# Shaping a nanobody against a MurR/RpiR family regulator

A glutamate stands on one of this target's helices, flanked by acidic, polar and greasy side chains. The target is a MurR/RpiR family transcriptional regulator from Caldifermentibacillus hisashii, possibly a single domain of it, and the binder is a nanobody of 113 residues.

Target sequence: MQFQERIQKYEYKLNDTDDQIIEYIINHKQEITNISIQTLASRLYTVPNTIVRLSKKLGYDGFSHLKNSLKDELVNREIPVENSTYSIIKKHLN

Starting nanobody: EVQLVESGGGVVQPGGSLRLSCVASRINFSSYMFAWYRQTPGNQRDWLATIFRRRSAKYADSVKGRFTVSRDNAKNTVYLQMNSLRPEDTALYYCRDNLNEYWGQGTLVTVSS

Folding the sequences together gives this model.
Amino acid sequence: MQFQERIQKYEYKLNDTDDQIIEYIINHKQEITNISIQTLASRLYTVPNTIVRLSKKLGYDGFSHLKNSLKDELVNREIPVENSTYSIIKKHLN
Amino acid sequence: EVQLVESGGGVVQPGGSLRLSCVASRINFSSYMFAWYRQTPGNQRDWLATIFRRRSAKYADSVKGRFTVSRDNAKNTVYLQMNSLRPEDTALYYCRDNLNEYWGQGTLVTVSS
Repeated sequence: MQFQERIQKYEYKLNDTDDQIIEYIINHKQEITNISIQTLASRLYTVPNTIVRLSKKLGYDGFSHLKNSLKDELVNREIPVENSTYSIIKKHLN
Repeated sequence: EVQLVESGGGVVQPGGSLRLSCVASRINFSSYMFAWYRQTPGNQRDWLATIFRRRSAKYADSVKGRFTVSRDNAKNTVYLQMNSLRPEDTALYYCRDNLNEYWGQGTLVTVSS
């Protein structure tokens, strides 16, 4: 099950904090697969347990399962790369 | 597939106001987050605002206090209310579905005296 399908399937469990983490993940998919849960939590001004709970709400066993699943989605995806995704990430983080 | 159609652009004097609309079709609209961007010639698209599913919003510093993003789930529409417009706000404005990475076609805003 792809990340986006999980968000729609399990949306009834998601709160505002979950939505902010999801937005970050969507806009930083490539980077997410290469960073630790501690680094992600720091970037989101939260704690690792919040990210673990989101991962489980989406039906993953934890953040490592989420990362590996995203990595597989990116490998299997044809790449229509747009500059807009990268510039969104830069602007959103600043 | 999701379609996003921006409208409401036009020519306005400095200090004026415009409300942009973004109509989304063929979706469970309430499940989606949306964002507004703008682009000037030769530049990247700049993020302006995000409206989350539960109606909270984030804004870029350049538009905080002047622009307001909102949503009407019954009309499948996202709005960008732009007040106190300045010549530097002249740009092509885009709506985006953050979950599916689709872009609308854009609507042109020109702020000139």

All structures here are computed, as is every verdict on whether binding rises, falls or holds; nothing is measured. Residues are numbered sequentially along each chain, without an antibody numbering scheme.

That glutamate is the target's E23, and at the start the binder's M33, T50, F52 and K58 all meet it. Every mutation is made in the binder, and each trial is compared with the baseline, the best design up to that point.

## The helical face from Q4 to E23

N100Y changes a CDR3 asparagine that only grazes the target's Q4. What is the predicted net effect on binding? A large gain, and the variant becomes the baseline. Y100 lies against the target's Q4 and Q8 and hydrogen-bonds to Q8. The pose shifts: the binder's R96 gains a hydrogen bond to the target's N27, while its E101 loses a salt bridge to R77. A broad ring probably covers the glutamines in a way that a short asparagine cannot.

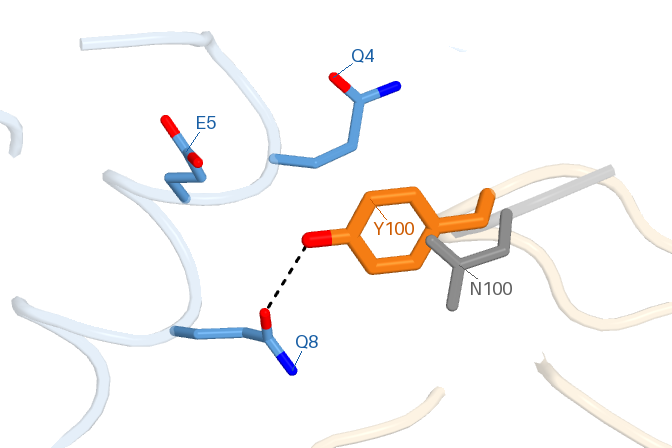
N100Y near the target's Q4, E5 and Q8, with the old side chain in gray, the new one in orange and target residues in blue. Dashes in these pictures mark polar contacts in a single prediction; a bond that most other predictions lack is treated as absent in the text.

F52Y adds a hydroxyl to a CDR2 ring resting on the target's D19, Q20 and E23. Does it strengthen predicted binding? Yes, and it is carried forward. Y52 keeps that packing, extends it to D16 and hydrogen-bonds to E23. As the pose adjusts, the backbone of the binder's R54 and S56 bonds to D16, though salt bridges from R54 to D19 and from K58 to E23 disappear. Tyrosine seems to suit this acidic surface by offering both a flat face and a hydrogen-bond donor.

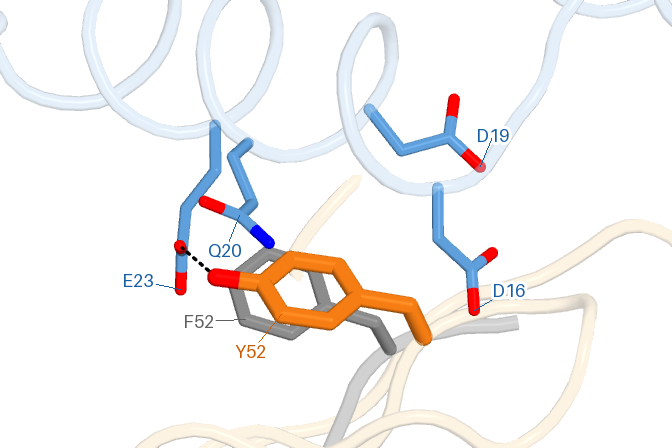
F52Y beside the target's D16, D19, Q20 and E23.

S31K+M33R alters two CDR1 residues: S31 hydrogen-bonds to the target's E11, and M33 sits against D19 and I22. Is the variant predicted to be a stronger binder or a weaker one? Much weaker. R33 forms a salt bridge with D19, but K31 merely leans on E11, and the shifted pose costs R96 its bond to N27. Adding positive charge near acids is apparently not enough, though either mutation could be responsible.

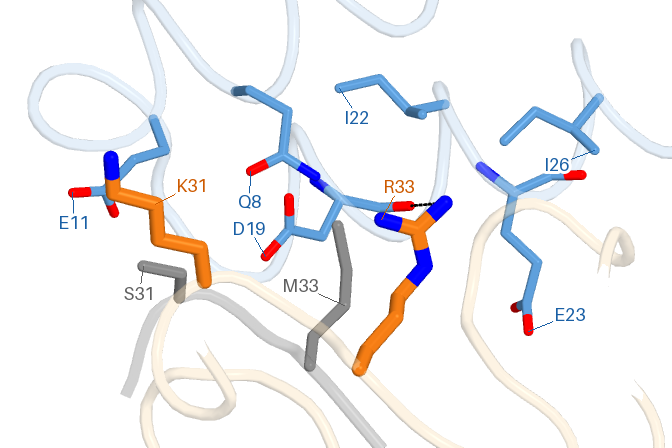
S31K+M33R, with target residues including E11, D19, I22 and E23.

## Contacts around the edge of the site

S30T+Y100S replaces a serine that brushes the target's E11 and the tyrosine covering Q4 and Q8. Does it compromise binding in the model? Yes, severely. T30 remains as marginal as the serine, while S100 makes no lasting contact, and bonds to the target's E23 and N27 are lost elsewhere. The missing ring is the likelier cause, although the mutations are not tested separately.

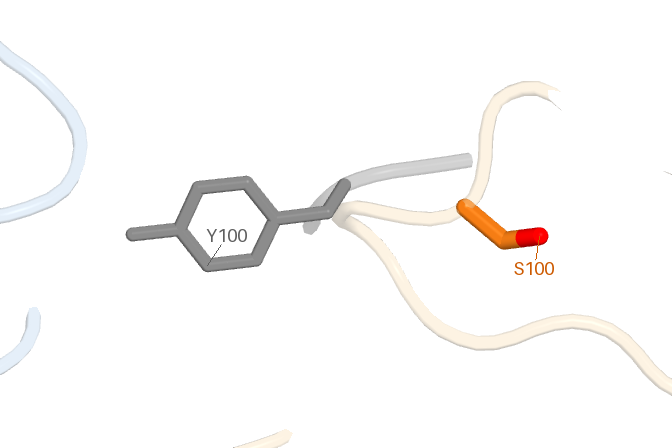
Y100S with the two designs superimposed and no target residue close enough to draw.

K58G removes a CDR2 lysine that has no stable contact with the target in this baseline. Does predicted binding rise? No, it falls. G58 makes no contact either, and the binder's R53 loses a hydrogen bond to the backbone of the target's I7. Local contacts do not explain the result; glycine may loosen the strand, or the lysine's charge may help from a distance.

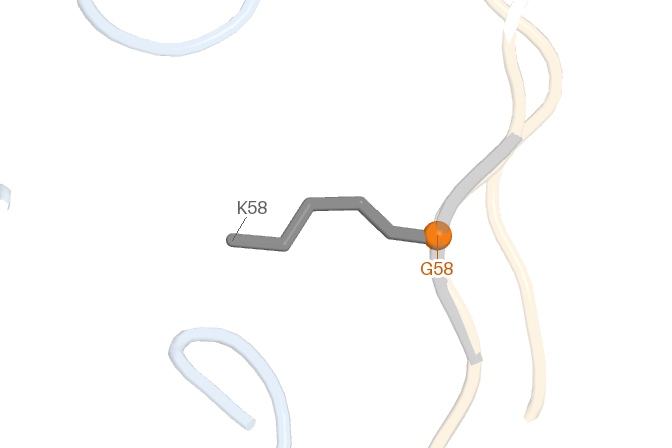
K58G with the two designs superimposed and no target residue near enough to show.

R96T shortens the CDR3 arginine that hydrogen-bonds to the target's N27. Is it worth making? Probably not: binding is predicted to fall sharply. The model cannot place the variant on the target with confidence, so there are no new contacts to read. Threonine is presumably too short to span the distance to N27.

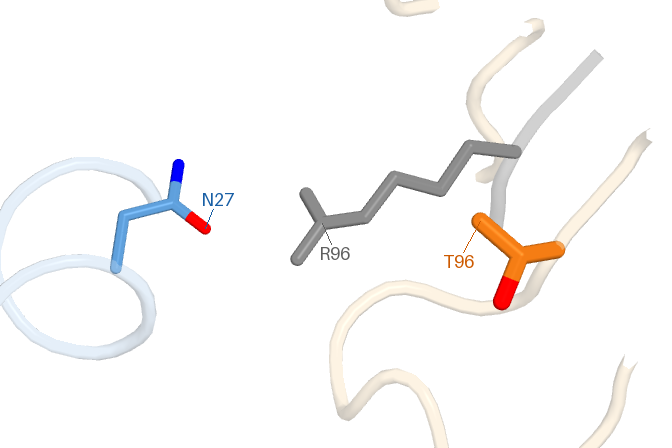
R96T and the target's N27.

S30G+Y100K returns to the serine at the fringe of the target's E11 and the tyrosine on Q4 and Q8. What is the net effect on computed binding? A large loss. Neither new residue holds a contact, and the binder's E101 comes away from the target's I26. Lysine is long but has no flat face, which suggests that length cannot substitute for the ring, though G30 may contribute to the loss.

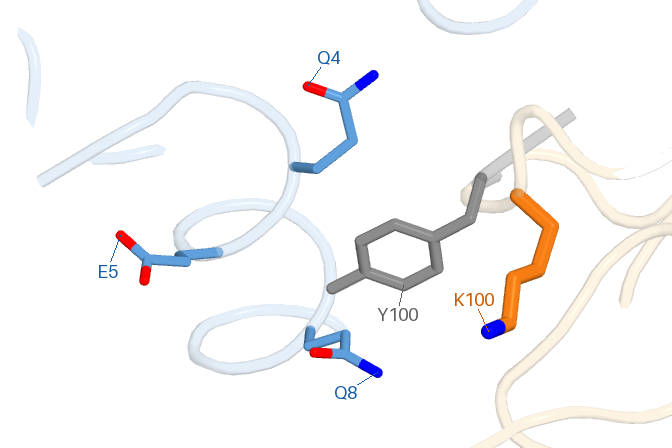
Y100K near the target's Q4, E5 and Q8.

## The surface between E11 and N27

S31N+T50G changes the serine bonded to the target's E11 and a CDR2 threonine that both packs against E23 and hydrogen-bonds to it. Does the pair strengthen predicted binding? No, it becomes far weaker, and no reliable pose emerges. Glycine has no side chain to offer E23, and asparagine may not fit where serine does, but the two effects cannot be separated.

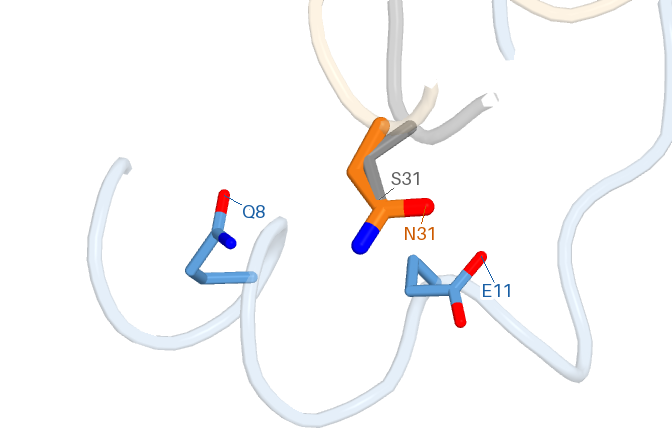
S31N beside the target's Q8 and E11.

N98E+E101Q moves a negative charge within CDR3. Beforehand, N98 hydrogen-bonds to the target's E23, and E101 rests on I26. Is the modelled binder stronger or weaker? Stronger, and both mutations join the baseline. Q101 stays on I26 and adds a hydrogen bond to N27, while the backbone of R53 gains one to D16. E98 packs against E23, bringing like charges together, which ought to be unfavorable. The new bonds may outweigh that cost, but neither mutation can take the credit alone.

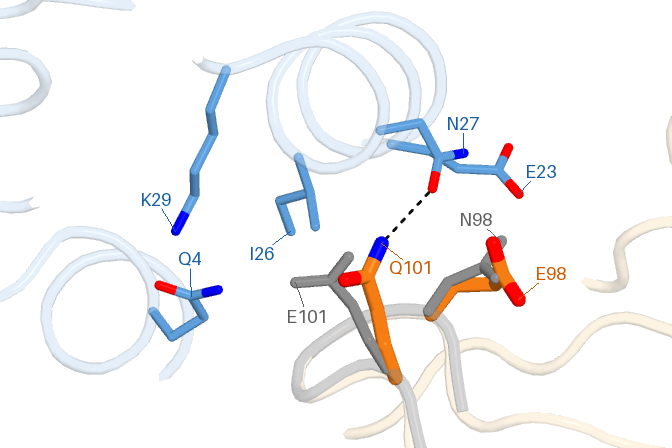
N98E+E101Q, with target residues including E23, I26 and N27.

M33K puts a lysine in place of the methionine lying on the target's D19 and I22. Is binding expected to suffer? Yes, badly, and the variant has no dependable pose. Together with the earlier variant containing M33R, this suggests that a positive charge is unwelcome beside the hydrocarbon of I22, even with D19 close by.

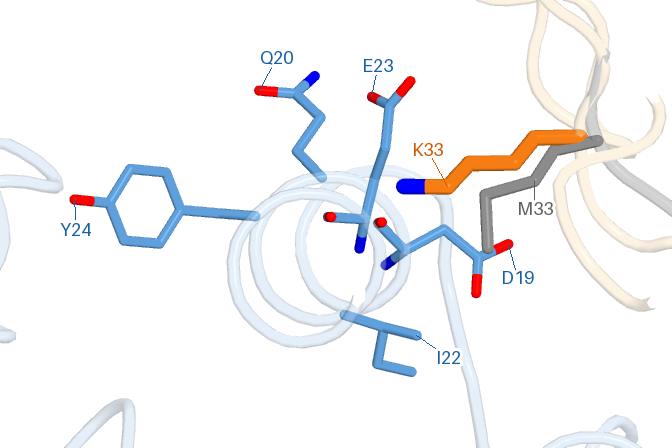
M33K superimposed near the target's D19, I22 and E23.

Y52N+Y100F changes two tyrosines. Y52 spans the target's D16, D19, Q20 and E23 and bonds to E23; Y100 now packs on Q4 and bonds to Q8. Does computed binding go up? No, it drops steeply, and the model settles on no convincing complex. Y52N removes an entire ring and Y100F only a hydroxyl, so chemistry points toward position 52, although this trial alone cannot establish that.

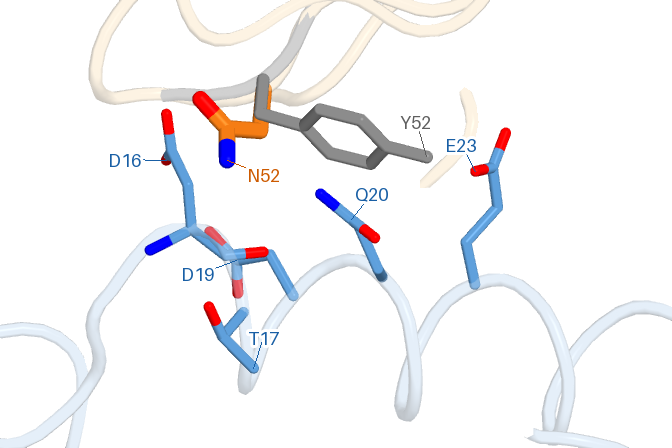
Y52N superimposed near the target's D16, D19, Q20 and E23.

## Packing against the helices

S31L+L99F enlarges the serine bonded to the target's E11 and a CDR3 leucine that nestles against Q4, I7 and Q8, with its backbone bonded to Q4. Is the extra bulk worthwhile? Probably not, as a large fall in binding is predicted. L31 touches E11 but cannot hydrogen-bond through its side chain. F99 keeps the backbone bond and the I7 contact, yet trades packing on Q4 and Q8 for I26. The binder's Y52 and R53 also lose contact with D16, so either larger side chain may be disturbing the fit.

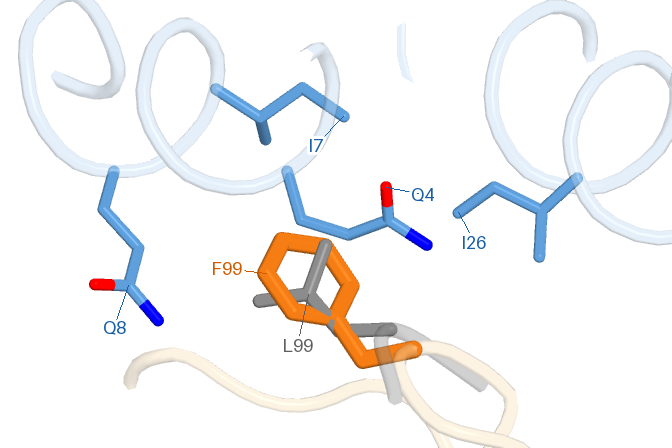
L99F among the target's Q4, I7, Q8 and I26.

A35F puts a ring in place of a CDR1 alanine that scarcely reaches the target's E23. What is the net effect on predicted binding? A heavy loss. F35 does pack against the target's E23 and H92, but the pose moves, S31 loses its bond to E11, and Y52 and R53 let go of D16. The ring seems to act as a wedge, making its own contacts at the expense of established ones.

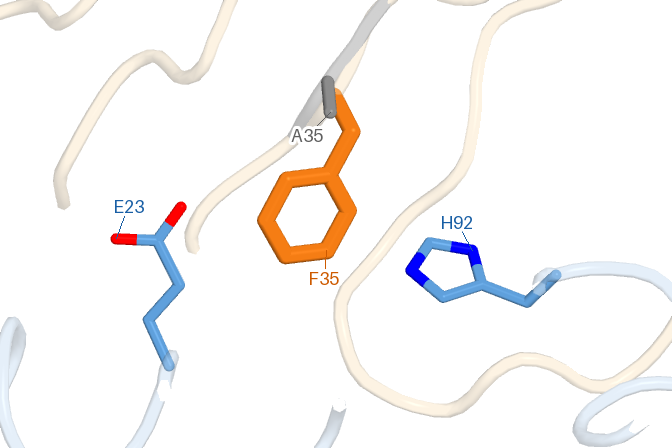
A35F near the target's E23 and H92, with the two designs superimposed.

T50M+R96K replaces the threonine bonded to the target's E23 and the arginine bonded to N27. Does it strengthen binding in the model? No, binding is much weaker. M50 packs against E23 without a hydrogen bond, and K96 hardly reaches N27. In the altered pose, the binder's K58 pairs with E23 and its E98 bonds to N27, evidently without making up the difference. Both original bonds are gone, so the loss cannot be assigned to one.

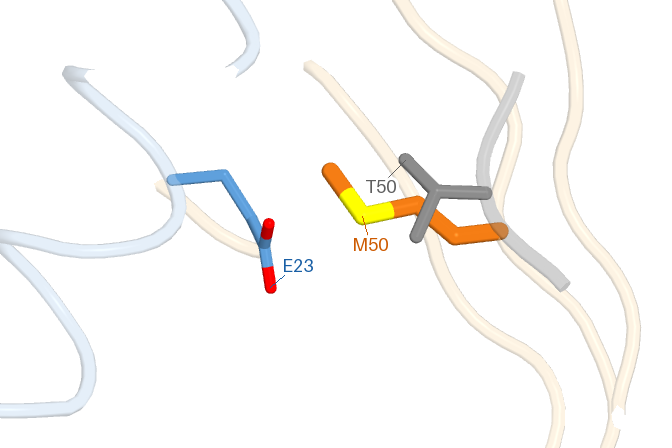
T50M beside the target's E23.

## The D19 patch and its neighbors

M33F swaps the methionine on the target's D19 and I22 for an aromatic ring. Is the result predicted to bind more strongly or more weakly? Neither: it is about equivalent, and the baseline keeps M33. In a shifted pose, F33 lies on D19 and E23, and the binder's Y32 gains packing on Q8. Set beside the lysine and arginine variants, this suggests that being nonpolar matters more here than exact shape.

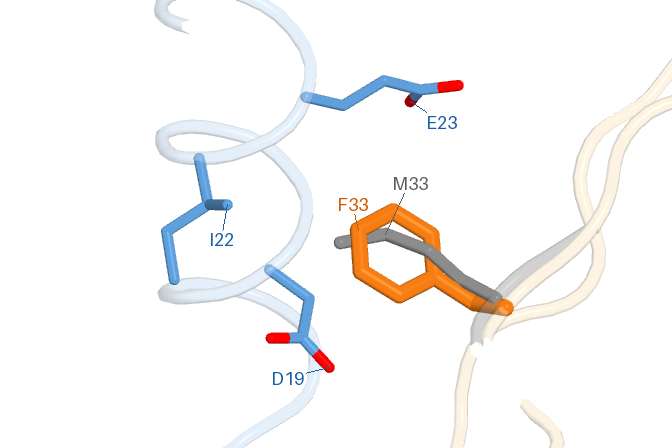
M33F near the target's D19, I22 and E23, with the two designs superimposed.

R53K changes a CDR2 arginine that packs on the target's E11, forms a salt bridge with D19 and bonds to D16 through its backbone. Does it compromise predicted binding? Yes. K53 nevertheless keeps the D16 bond and forms salt bridges with both E11 and D19, so the contacts offer little explanation. Arginine's broad, flat tip may fit this spot better than lysine's compact one.

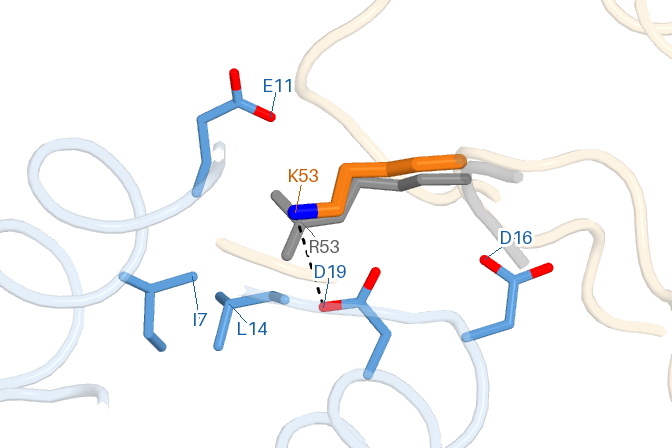
R53K among the target's I7, E11, L14, D16 and D19.

Y100F, this time alone, removes the hydroxyl from the tyrosine that packs on the target's Q4 and bonds to Q8. Does modelled binding rise? No, it stays about level, and Y100 is retained. F100 loses the hydrogen bond but packs against both glutamines. The ring therefore appears to be what matters, which also makes Y52N the likely source of the loss in Y52N+Y100F.

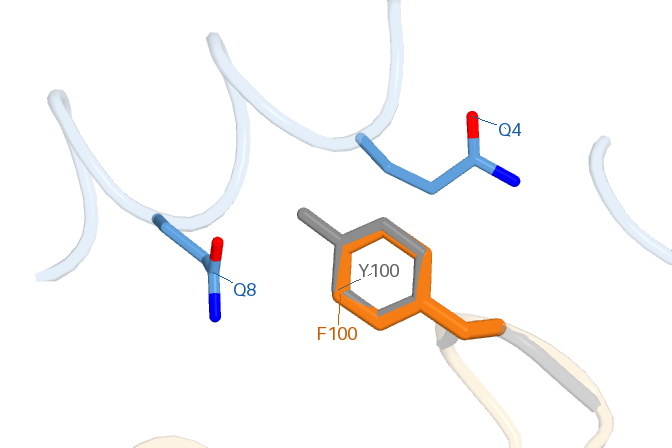
Y100F near the target's Q4 and Q8, with the two designs superimposed.

E98Y replaces the CDR3 glutamate that presses against the target's like-charged E23. Is it worth the change? Probably not; a large drop in binding is predicted. Y98 still packs on E23, but the pose shifts, R53 leaves E11, and the backbone of R53 and R55 loses its bonds to D16. The ring may be too bulky here, so removing an apparent repulsion does not guarantee a better fit.

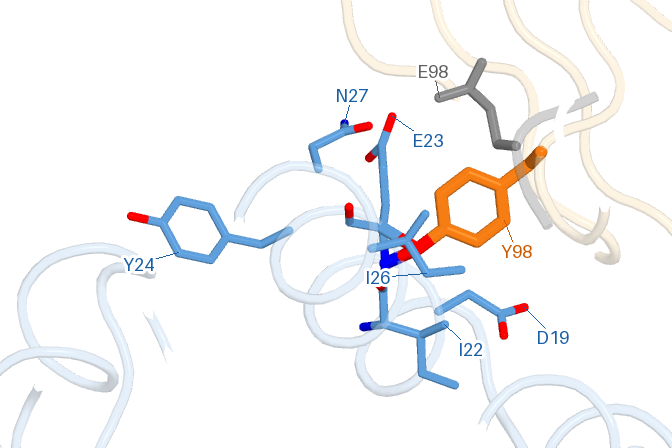
E98Y, with target residues including I22, E23, I26 and N27.

## What the target wants from a binder

The best design carries F52Y+N98E+N100Y+E101Q. It has a confidently modelled interface and is predicted to bind far better than the starting nanobody.

Final nanobody: EVQLVESGGGVVQPGGSLRLSCVASRINFSSYMFAWYRQTPGNQRDWLATIYRRRSAKYADSVKGRFTVSRDNAKNTVYLQMNSLRPEDTALYYCRDELYQYWGQGTLVTVSS

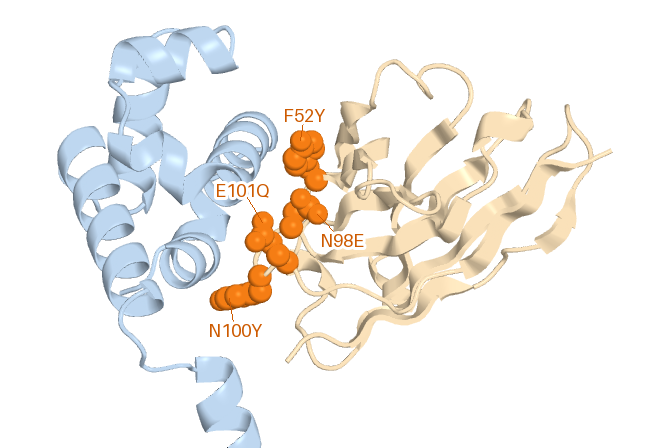
The whole final complex, with the target in pale blue, the binder in pale orange and side chains that differ from the start as orange spheres.

The predictions favor an aromatic ring at binder position 100 over the target's Q4 and Q8, with tyrosine and phenylalanine serving about equally. At position 52 they favor tyrosine, which covers the stretch from D16 to E23 and hydrogen-bonds to E23. Position 33, near D19, does best with a nonpolar side chain. Arginine is preferred at 53, between E11 and D19, and at 96, reaching N27. E98 and Q101 are favored as a pair.

The binder's small hydrogen-bonding residues, S31 at E11 and T50 at E23, look worth keeping, as does L99 against I7, although each is changed only alongside another mutation. The backbone of binder residues 53 to 56 gathers around the target's D16, and several variants with weaker predicted binding lose part of that grip.

The predictions argue against positive charge at 33, bulky rings at 35 and 98, glycine at 58, and loss of the ring at 52 or 100. On this acidic surface, they reward side chains that fit while preserving their neighbors' contacts, and an added salt bridge is no assurance of a gain.